The target is non-histone chromosomal protein 6, a small DNA-binding protein of the HMG-box family, and the segment modelled here is:
MAKIKQDSSGKKRRAKKDPNAPKRYMSAYMWFAQDVRDRVKQESPTLTFGEIGKKLGQLWRELPEHERGPYQRKSDEDKARYEREKAAYEHV

The binder is a nanobody, a single antibody domain that usually meets its target through three loops, CDR1, CDR2 and CDR3. Its residues are numbered straight along the chain, not by an antibody scheme. The starting design is:
QVQLQESGGGLVQAGGSLRLSCAASGSISGFHIWTWYRQAPGKQREWVATMNSGGTIDYASSVEGRFTLSRDNAKNTVYLQMNSLKPEDTAVYYCNLRADYERYWGQGTQVTVSS

The two are predicted to dock like this:
Amino acid sequence: MAKIKQDSSGKKRRAKKDPNAPKRYMSAYMWFAQDVRDRVKQESPTLTFGEIGKKLGQLWRELPEHERGPYQRKSDEDKARYEREKAAYEHV
Amino acid sequence: QVQLQESGGGLVQAGGSLRLSCAASGSISGFHIWTWYRQAPGKQREWVATMNSGGTIDYASSVEGRFTLSRDNAKNTVYLQMNSLKPEDTAVYYCNLRADYERYWGQGTQVTVSS
């Protein structure tokens, strides 16, 4: 999702890049992909970047919804972290 | 290549406690997800709790606050501590492990909670 800030004209703009800006939160899928990415690469070393992504998406879709819960919790916690840091950053 | 052995089930009075164990044979490394399910006679299997590789846990609302999932990595074992048991917790409890693109099930252990 692109970051959106509106100015007085109503036009949407991307947030300024700043190396000190808080890092965006990760989705539940992204937490899952981090857990399994190295295993996919190890087992299928000839896959391209895009093929690895397709495989990770397949593995995610194969998880029953209830088994995705720990990754959703990680995402919710990370979002809370991001929101706190974003608020602090915007007050500087 | 992984076998799961559940234990710790039994008969207990309402309000009591049991600790279920699920031990995996062999080594578990990398990606893995532990899940407990339960099934009462004539009912559909119900999800109870899930723990990912990093130890983050999610519980079904019907058991949250009463059940605690934990892990002993040295023994390749997860535990389900069940407190404040109710008759509606009566079921066969199944351990499930997702590892190395495979899914393994234990045989189940019976939990019976009498009123």
């Amino acid at each position: 999702m692109a970051k959106i800030k509106q100015d007085s004209s109503g036009k949407k703009r991307r947030a300024k890049k700043d190396p000190n800006a808080p890092k965006r939160y990760m989705s539940a899928y992204m937490w899952f992909a981090q857990d399994v990415r190295d295993r996919v690469k190890q087992e299928s070393p000839t896959l391209t970047f895009g093929e690895i992504g397709k495989k990770l998406g397949q593995l995610w879709r194969e998880l029953p919804e209830h088994e995705r819960g720990p990754y959703q919790r990680k995402s919710d916690e990370d979002k809370a972290r991001y929101e706190r840091e974003k608020a602090a950053y915007e007050h500087v | 290549q992984v076998q799961l052995q559940e234990s710790g089930g039994g008969l207990v009075q309402a309000g009591g406690s049991l600790r279920l164990s699920c031990a995996a044979s062999g080594s578990i490394s990398g990606f893995h997800i532990w899940t407990w399910y339960r099934q009462a006679p004539g009912k559909q299997r119900e999800w109870v709790a899930t723990m990912n590789s990093g130890g983050t846990i999610d519980y079904a609302s019907s058991v949250e606050g009463r059940f605690t999932l934990s892990r002993d990595n040295a023994k390749n074992t997860v535990y389900l501590q069940m407190n404040s048991l109710k008759p509606e917790d009566t079921a066969v409890y199944y351990c499930n492990l997702r590892a190395d693109y495979e899914r393994y099930w234990g045989q189940g252990t019976q939990v019976t909670v009498s009123s």

All binding effects and structures described here come from computed predictions, not from experiments.

In the starting model, the nanobody sits on a mostly helical face of the target. From CDR1, binder Phe31 lies against target Phe32 and Val36, and Ile33 meets target Leu63. CDR2 gathers around target Pro70: Thr50, Asn52, Thr56 and Asp58 all touch it, and Asp58 also forms a salt bridge with target Arg73. In CDR3, Asp100 pairs with target Arg39 but lies close to the like-charged Glu43, Tyr101 hydrogen-bonds to Glu43, and Arg103 forms a salt bridge with Glu67. Framework residues Tyr37 and Trp47 add contacts with target Glu67 and His66.

Round 1 makes one substitution in CDR3, Y101L. Predicted affinity rises, and this becomes the best design so far. Tyr101 had hydrogen-bonded to target Glu43 and also touched Lys55 and Leu59. Leu101 gives up that hydrogen bond and instead lies against Arg39, Val40 and Glu43. A plausible reason is that a nonpolar side chain suits Val40.

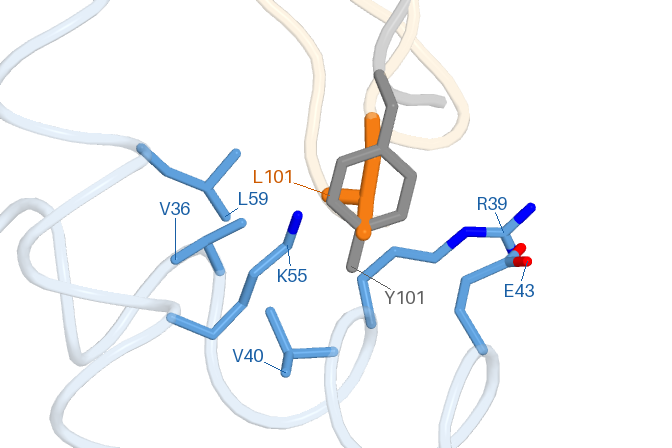
Y101L in close-up, with the old side chain in gray, the new one in orange and target residues Val36, Arg39, Val40, Glu43, Lys55 and Leu59 in blue. Dashes in these pictures mark polar contacts in a single prediction; the discussion ignores those that don't recur across predictions.

Round 2 combines N52S in CDR2 with N96Y at the start of CDR3. The pair is predicted to impair binding, so the round 1 design stays. Ser52 still touches target Pro70 and Tyr71, as Asn52 did, and Tyr96 even gains a hydrogen bond to Glu67. Elsewhere, Phe31 loses Asp35 and Ile33 loses Tyr71. These mixed changes don't clearly explain the result or show which substitution is responsible.

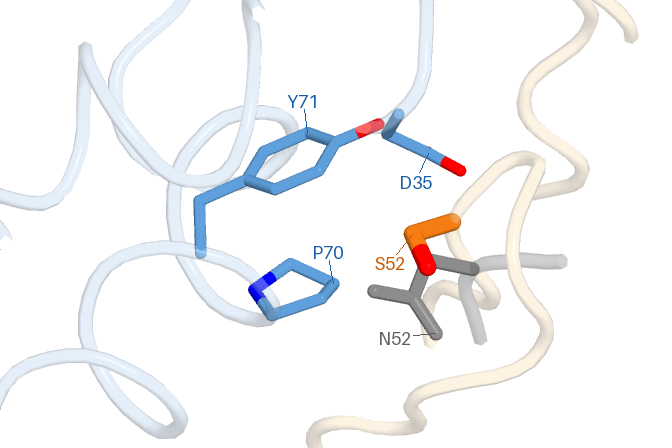
N52S in close-up, with target residues Asp35, Pro70 and Tyr71.

Round 3 pairs G54D in CDR2 with D100N in CDR3. Predicted affinity falls sharply, and the best design so far is unchanged. Gly54 had no lasting contact with the target, while Asp100 held a salt bridge with Arg39 and sat near Glu43. With both substitutions, the model no longer settles on a reliable arrangement, so there are no new contacts to interpret and no way to divide the blame.

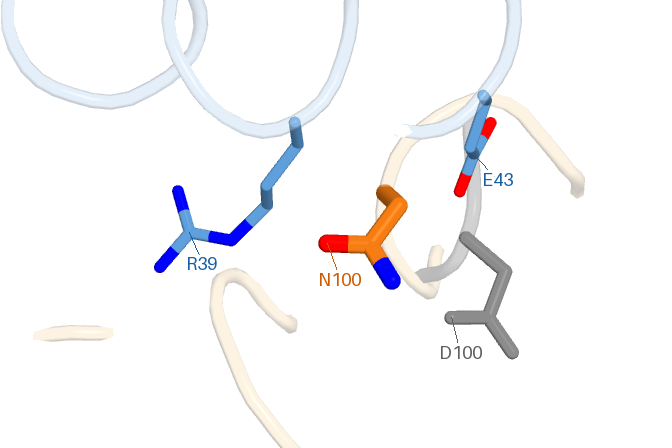
D100N in close-up, with target residues Arg39 and Glu43.

Round 4 returns to position 101 with L101R alone. The substitution is predicted to be deleterious and isn't kept. Leu101 had rested on target Arg39, Val40 and Glu43; Arg101 leaves them for Gln58 and a salt bridge with Glu62. Binder Phe31 and Ile33 also lose contacts. The new salt bridge apparently doesn't repay the loss of a nonpolar side chain beside Val40.

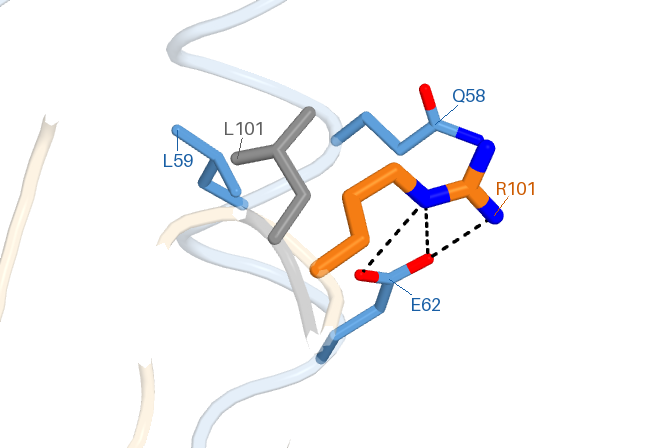
L101R in close-up, with target residues Gln58, Leu59 and Glu62.

Round 5 joins D100N to E102R, its neighbor but one in CDR3. Together they are predicted to improve binding, and both are carried forward. Asn100 replaces the salt bridge to target Arg39 with a hydrogen bond, and its neutral side chain probably eases the earlier repulsion from Glu43. Arg102, like Glu102 before it, has no lasting target contact. Nearby, binder Arg98 now touches Leu63 and pairs with Glu67. The two substitutions can't be credited separately.

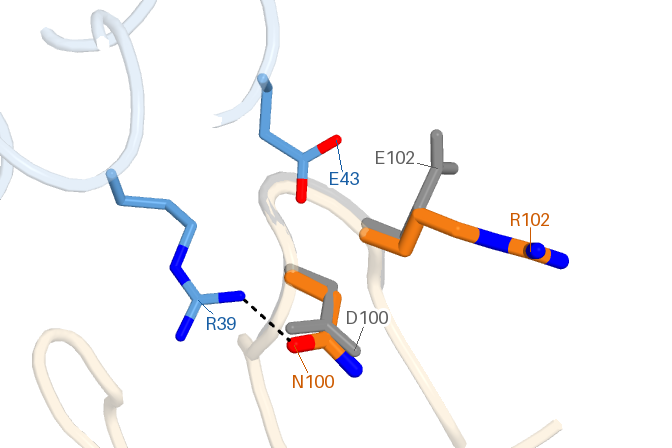
D100N and E102R in close-up, with target residues Arg39 and Glu43.

Round 6 makes four substitutions: T35N in CDR1, T50N and N52M in CDR2, and L101E in CDR3. Predicted affinity drops by a large margin, and the round 5 design remains the best. Thr35 and Thr50 had touched target Glu67, Asn52 had covered Pro70 and Tyr71, and Leu101 had lain by Val40 and Glu43. No dependable arrangement emerges for the variant. One likely contributor is Glu101, which would bring negative charge toward Glu43, but the four effects can't be separated.

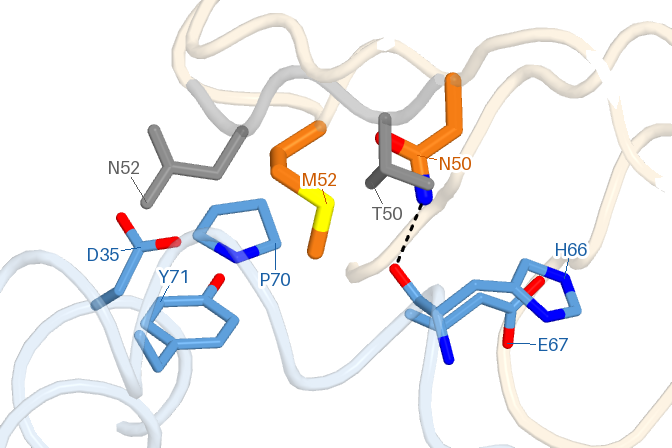
N52M and T50N in close-up, with target residues Asp35, His66, Glu67, Pro70 and Tyr71.

Round 7 tests D58Y in CDR2 with L101V in CDR3. The combination is predicted to be strongly deleterious and is dropped. Asp58 had touched target Gly69 and formed a salt bridge with Arg73. Tyrosine has no negative charge to offer that arginine, which may be part of the problem. The model gives no trustworthy placement for either new side chain, so the share due to Val101 is unknown.

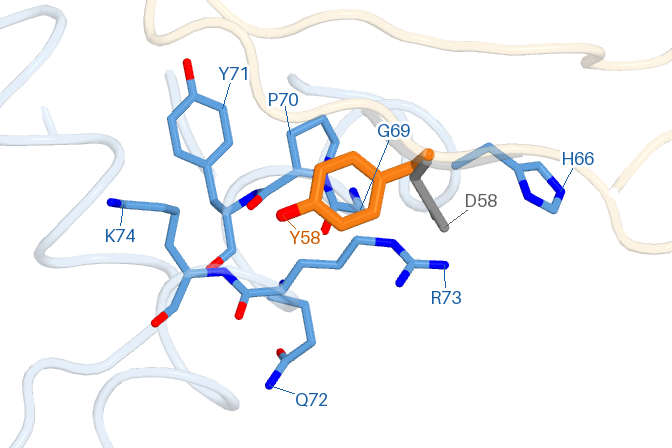
D58Y in close-up, with target residues His66, Gly69, Pro70, Tyr71, Gln72, Arg73 and Lys74.

Round 8 sets S53R in CDR2 beside R98K in CDR3. Binding is predicted to suffer badly, and the best design so far stands. The whole binder shifts on the target: Lys98 loses Leu63 and Glu67 and merely grazes Asn20, while Arg53 finds no lasting partner. Since lysine keeps arginine's positive charge, charge alone can't account for the change.

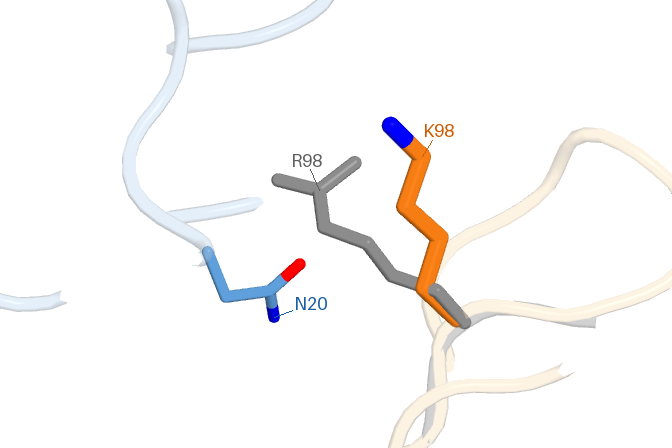
R98K in close-up, with target residue Asn20.

Round 9 combines T56D in CDR2 with L101I in CDR3. Predicted affinity again falls steeply, and neither substitution is kept. Asp56 gains a salt bridge with target Lys74 but gives up Pro70 and Arg73. Ile101 leaves Arg39, Val40 and Glu43, only brushing Lys55 and Leu59. Leucine and isoleucine are equally nonpolar, so side-chain shape may matter at position 101, though T56D clouds the comparison.

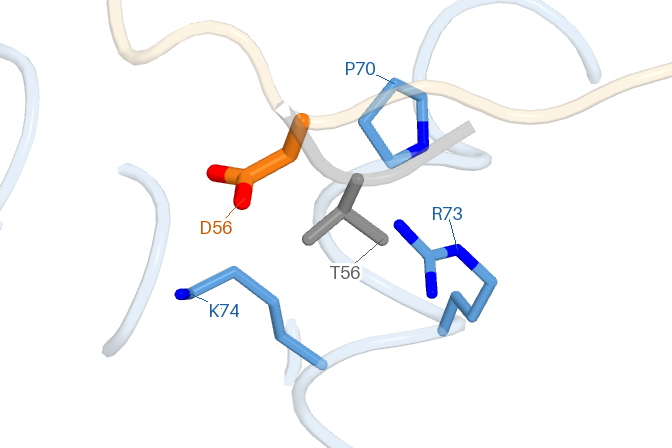
T56D in close-up, with target residues Pro70, Arg73 and Lys74.

Round 10 is G54D by itself. The substitution is predicted to be highly deleterious in this background, so Gly54 stays. It had no lasting target contact to lose, and the modelled complex with Asp54 is not reliable enough to read. The contacts therefore offer no explanation.

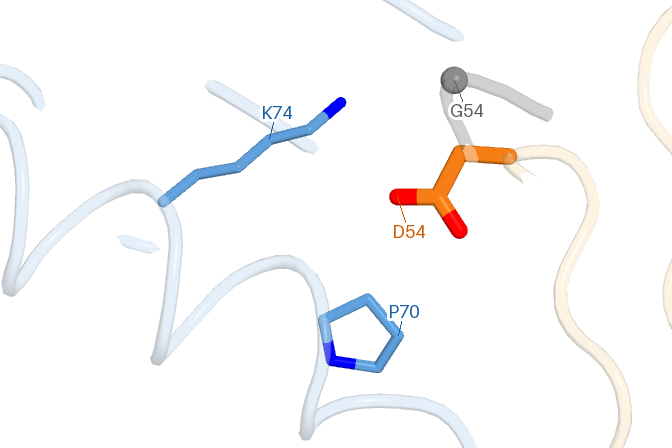
G54D in close-up, with target residues Pro70 and Lys74.

Round 11 brings together F31M in CDR1, M51F and N52G in CDR2, and N96Y in CDR3. The set is predicted to impair binding severely, leaving the round 5 design in place. Phe31 had covered target Phe32, Asp35 and Val36, and Asn52 had touched Pro70 and Tyr71. Methionine lacks the aromatic ring and glycine has no side chain to make such contacts, so both may contribute, but the variant has no dependable modelled interface.

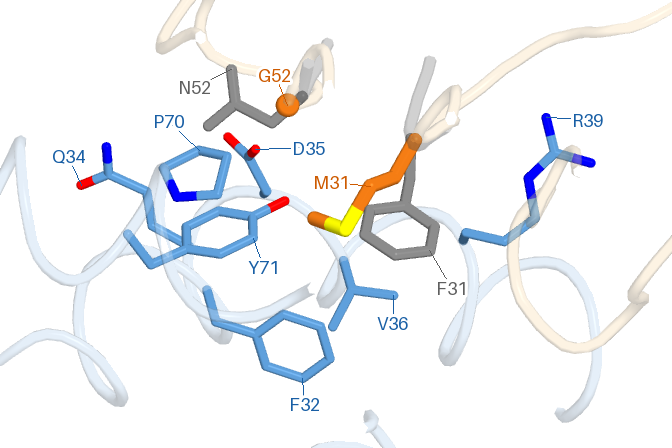
F31M and N52G in close-up, with target residues Phe32, Gln34, Asp35, Val36, Arg39, Pro70 and Tyr71.

Round 12 makes three substitutions in CDR2, N52I, G54D and I57T, and one in CDR3, R98F. As a group they are predicted to be beneficial, and all four are carried forward. Ile52 keeps the contacts with target Pro70 and Tyr71, Asp54 now forms a salt bridge with Lys74, and Thr57 retains the backbone hydrogen bond to Arg73. Phe98 gives up the salt bridge with Glu67 but stays on Leu63, a nonpolar match that may help. Asp54 fared badly alone, so its effect seems to depend on its surroundings; which partner matters is unknown.

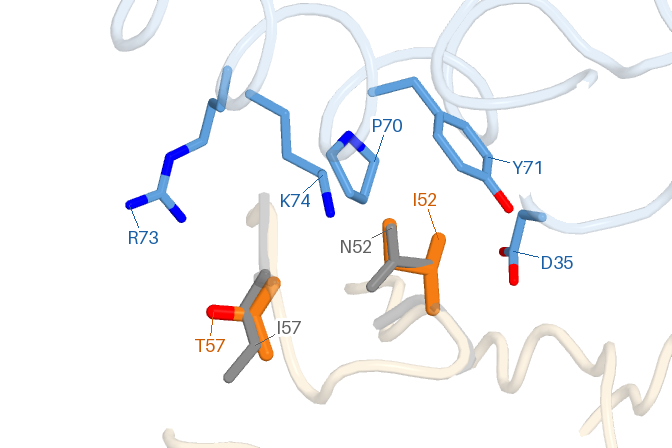
N52I and I57T in close-up, with target residues Asp35, Pro70, Tyr71, Arg73 and Lys74.

Round 13 changes I33G in CDR1, I52T and D58G in CDR2, and F98Y in CDR3. Predicted affinity falls heavily, and the round 12 design stays the best so far. Gly33 loses target Leu63, Gly58 loses Arg73, and Phe31 comes away from Phe32, Asp35 and Val36. Thr52 and Tyr98 keep their predecessors' contacts. The two glycines probably hurt by removing useful side chains, although the set can't be untangled.

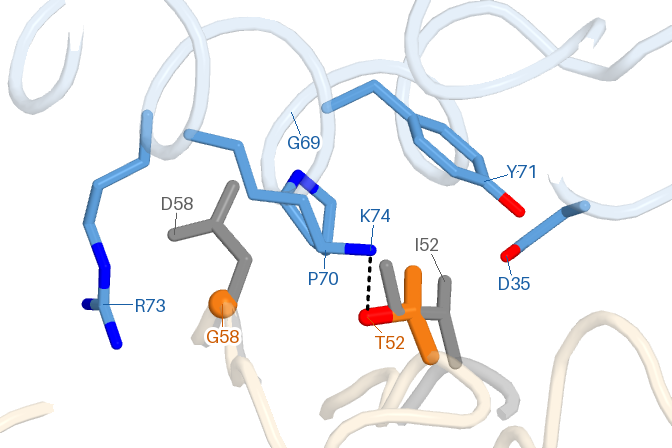
I52T and D58G in close-up, with target residues Asp35, Gly69, Pro70, Tyr71, Arg73 and Lys74.

Round 14 introduces T50S and I52L in CDR2 with L101Q and R103Y in CDR3. These are predicted to be strongly deleterious together, and none is adopted. Arg103 had touched target Pro64 and formed a salt bridge with Glu67; tyrosine can't supply that positive charge, a likely part of the loss. The model finds no convincing placement for the four new side chains.

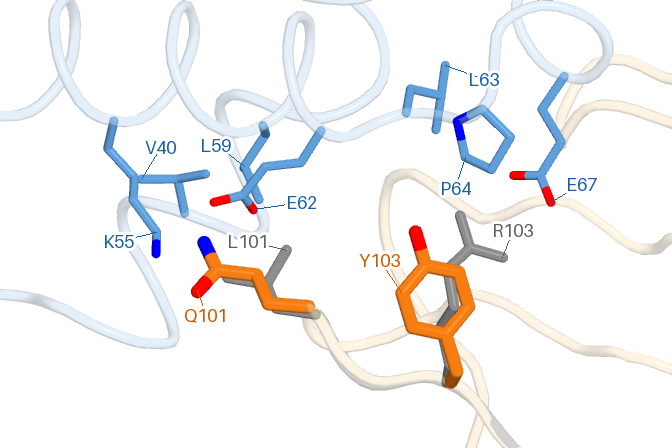
R103Y and L101Q in close-up, with target residues Val40, Lys55, Leu59, Glu62, Leu63, Pro64 and Glu67.

Round 15 applies F31I in CDR1, S53R in CDR2, and F98L and L101A in CDR3. Binding is predicted to be much weaker, so the best design so far is retained. Ile31 keeps target Val36 but loses Phe32 and Asp35, Leu98 only skims Leu63, and Ala101 reaches nothing. Arg53 does hydrogen-bond to the backbone of Asp35, yet it lies near like-charged Arg39. The smaller nonpolar side chains probably cover less of the target.

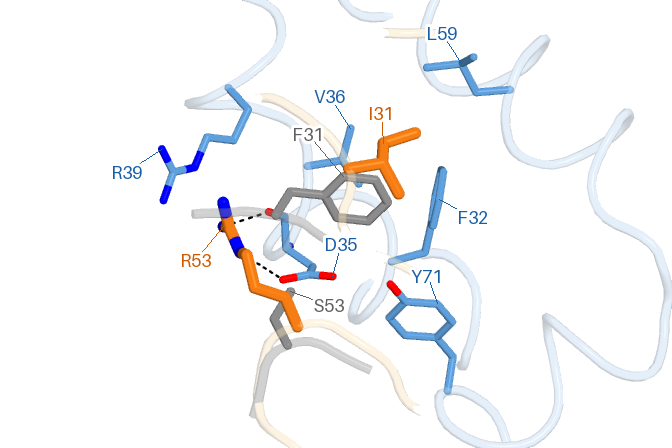
F31I and S53R in close-up, with target residues Phe32, Asp35, Val36, Arg39, Leu59 and Tyr71.

Round 16 places I52T and T56W together in CDR2. The pair is predicted to reduce affinity greatly and is set aside. Thr52 still touches target Pro70 and Tyr71, while Trp56 trades Pro70 for Arg73, Lys74 and Glu77. Binder Ser53 also loses its hydrogen bond to Asp35. More contact for the large tryptophan evidently doesn't ensure a better prediction, and the contacts don't settle why.

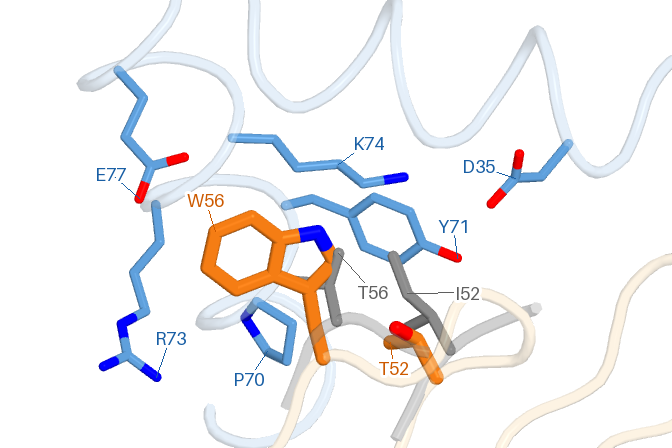
T56W and I52T in close-up, with target residues Asp35, Pro70, Tyr71, Arg73, Lys74 and Glu77.

The round 12 design is therefore the overall best, with predicted affinity far above the start. It carries Y101L, D100N, E102R, N52I, G54D, I57T and R98F:
QVQLQESGGGLVQAGGSLRLSCAASGSISGFHIWTWYRQAPGKQREWVATMISDGTTDYASSVEGRFTLSRDNAKNTVYLQMNSLKPEDTAVYYCNLFANLRRYWGQGTQVTVSS

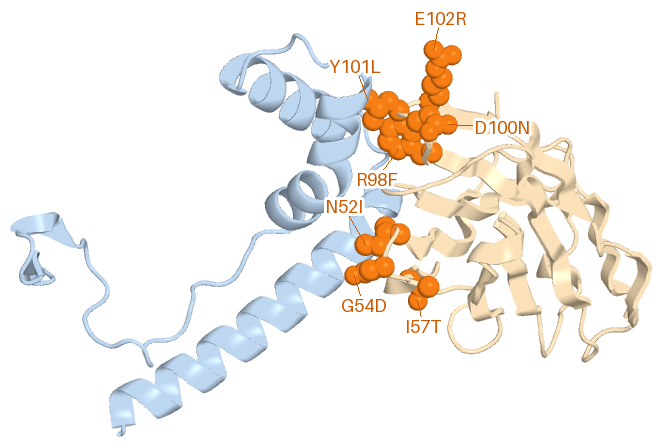
The whole final complex, with the target in pale blue, the binder in pale orange and the side chains that differ from the start as orange spheres.

What does this target want from a binder? The predictions favor a nonpolar core with well-placed charges around it. Leucine at binder position 101, beside target Val40, has the clearest support: it improves on tyrosine, and arginine alone is worse. Valine, isoleucine, alanine, glutamine and glutamate also appear only in losing sets, though always with other changes. Phe31, against target Phe32 and Val36, looks worth keeping, as do Ile33 and Phe98 near Leu63, but no test isolates them.

Around target Pro70 and Tyr71, isoleucine at position 52 belongs to the best set, and Thr50 and Thr56 are sensible to retain. Among the charges, the predictions favor keeping Asp58 near target Arg73 and Arg103 opposite Glu67, while neutral Asn100 can serve beside Arg39 and Glu43. It is prudent to avoid arginine at position 53, which appears only in losing sets. Asp54 deserves the most caution: it is predicted to be harmful alone in one background, yet it is part of the best design in another. A substitution is best judged in the company it will keep.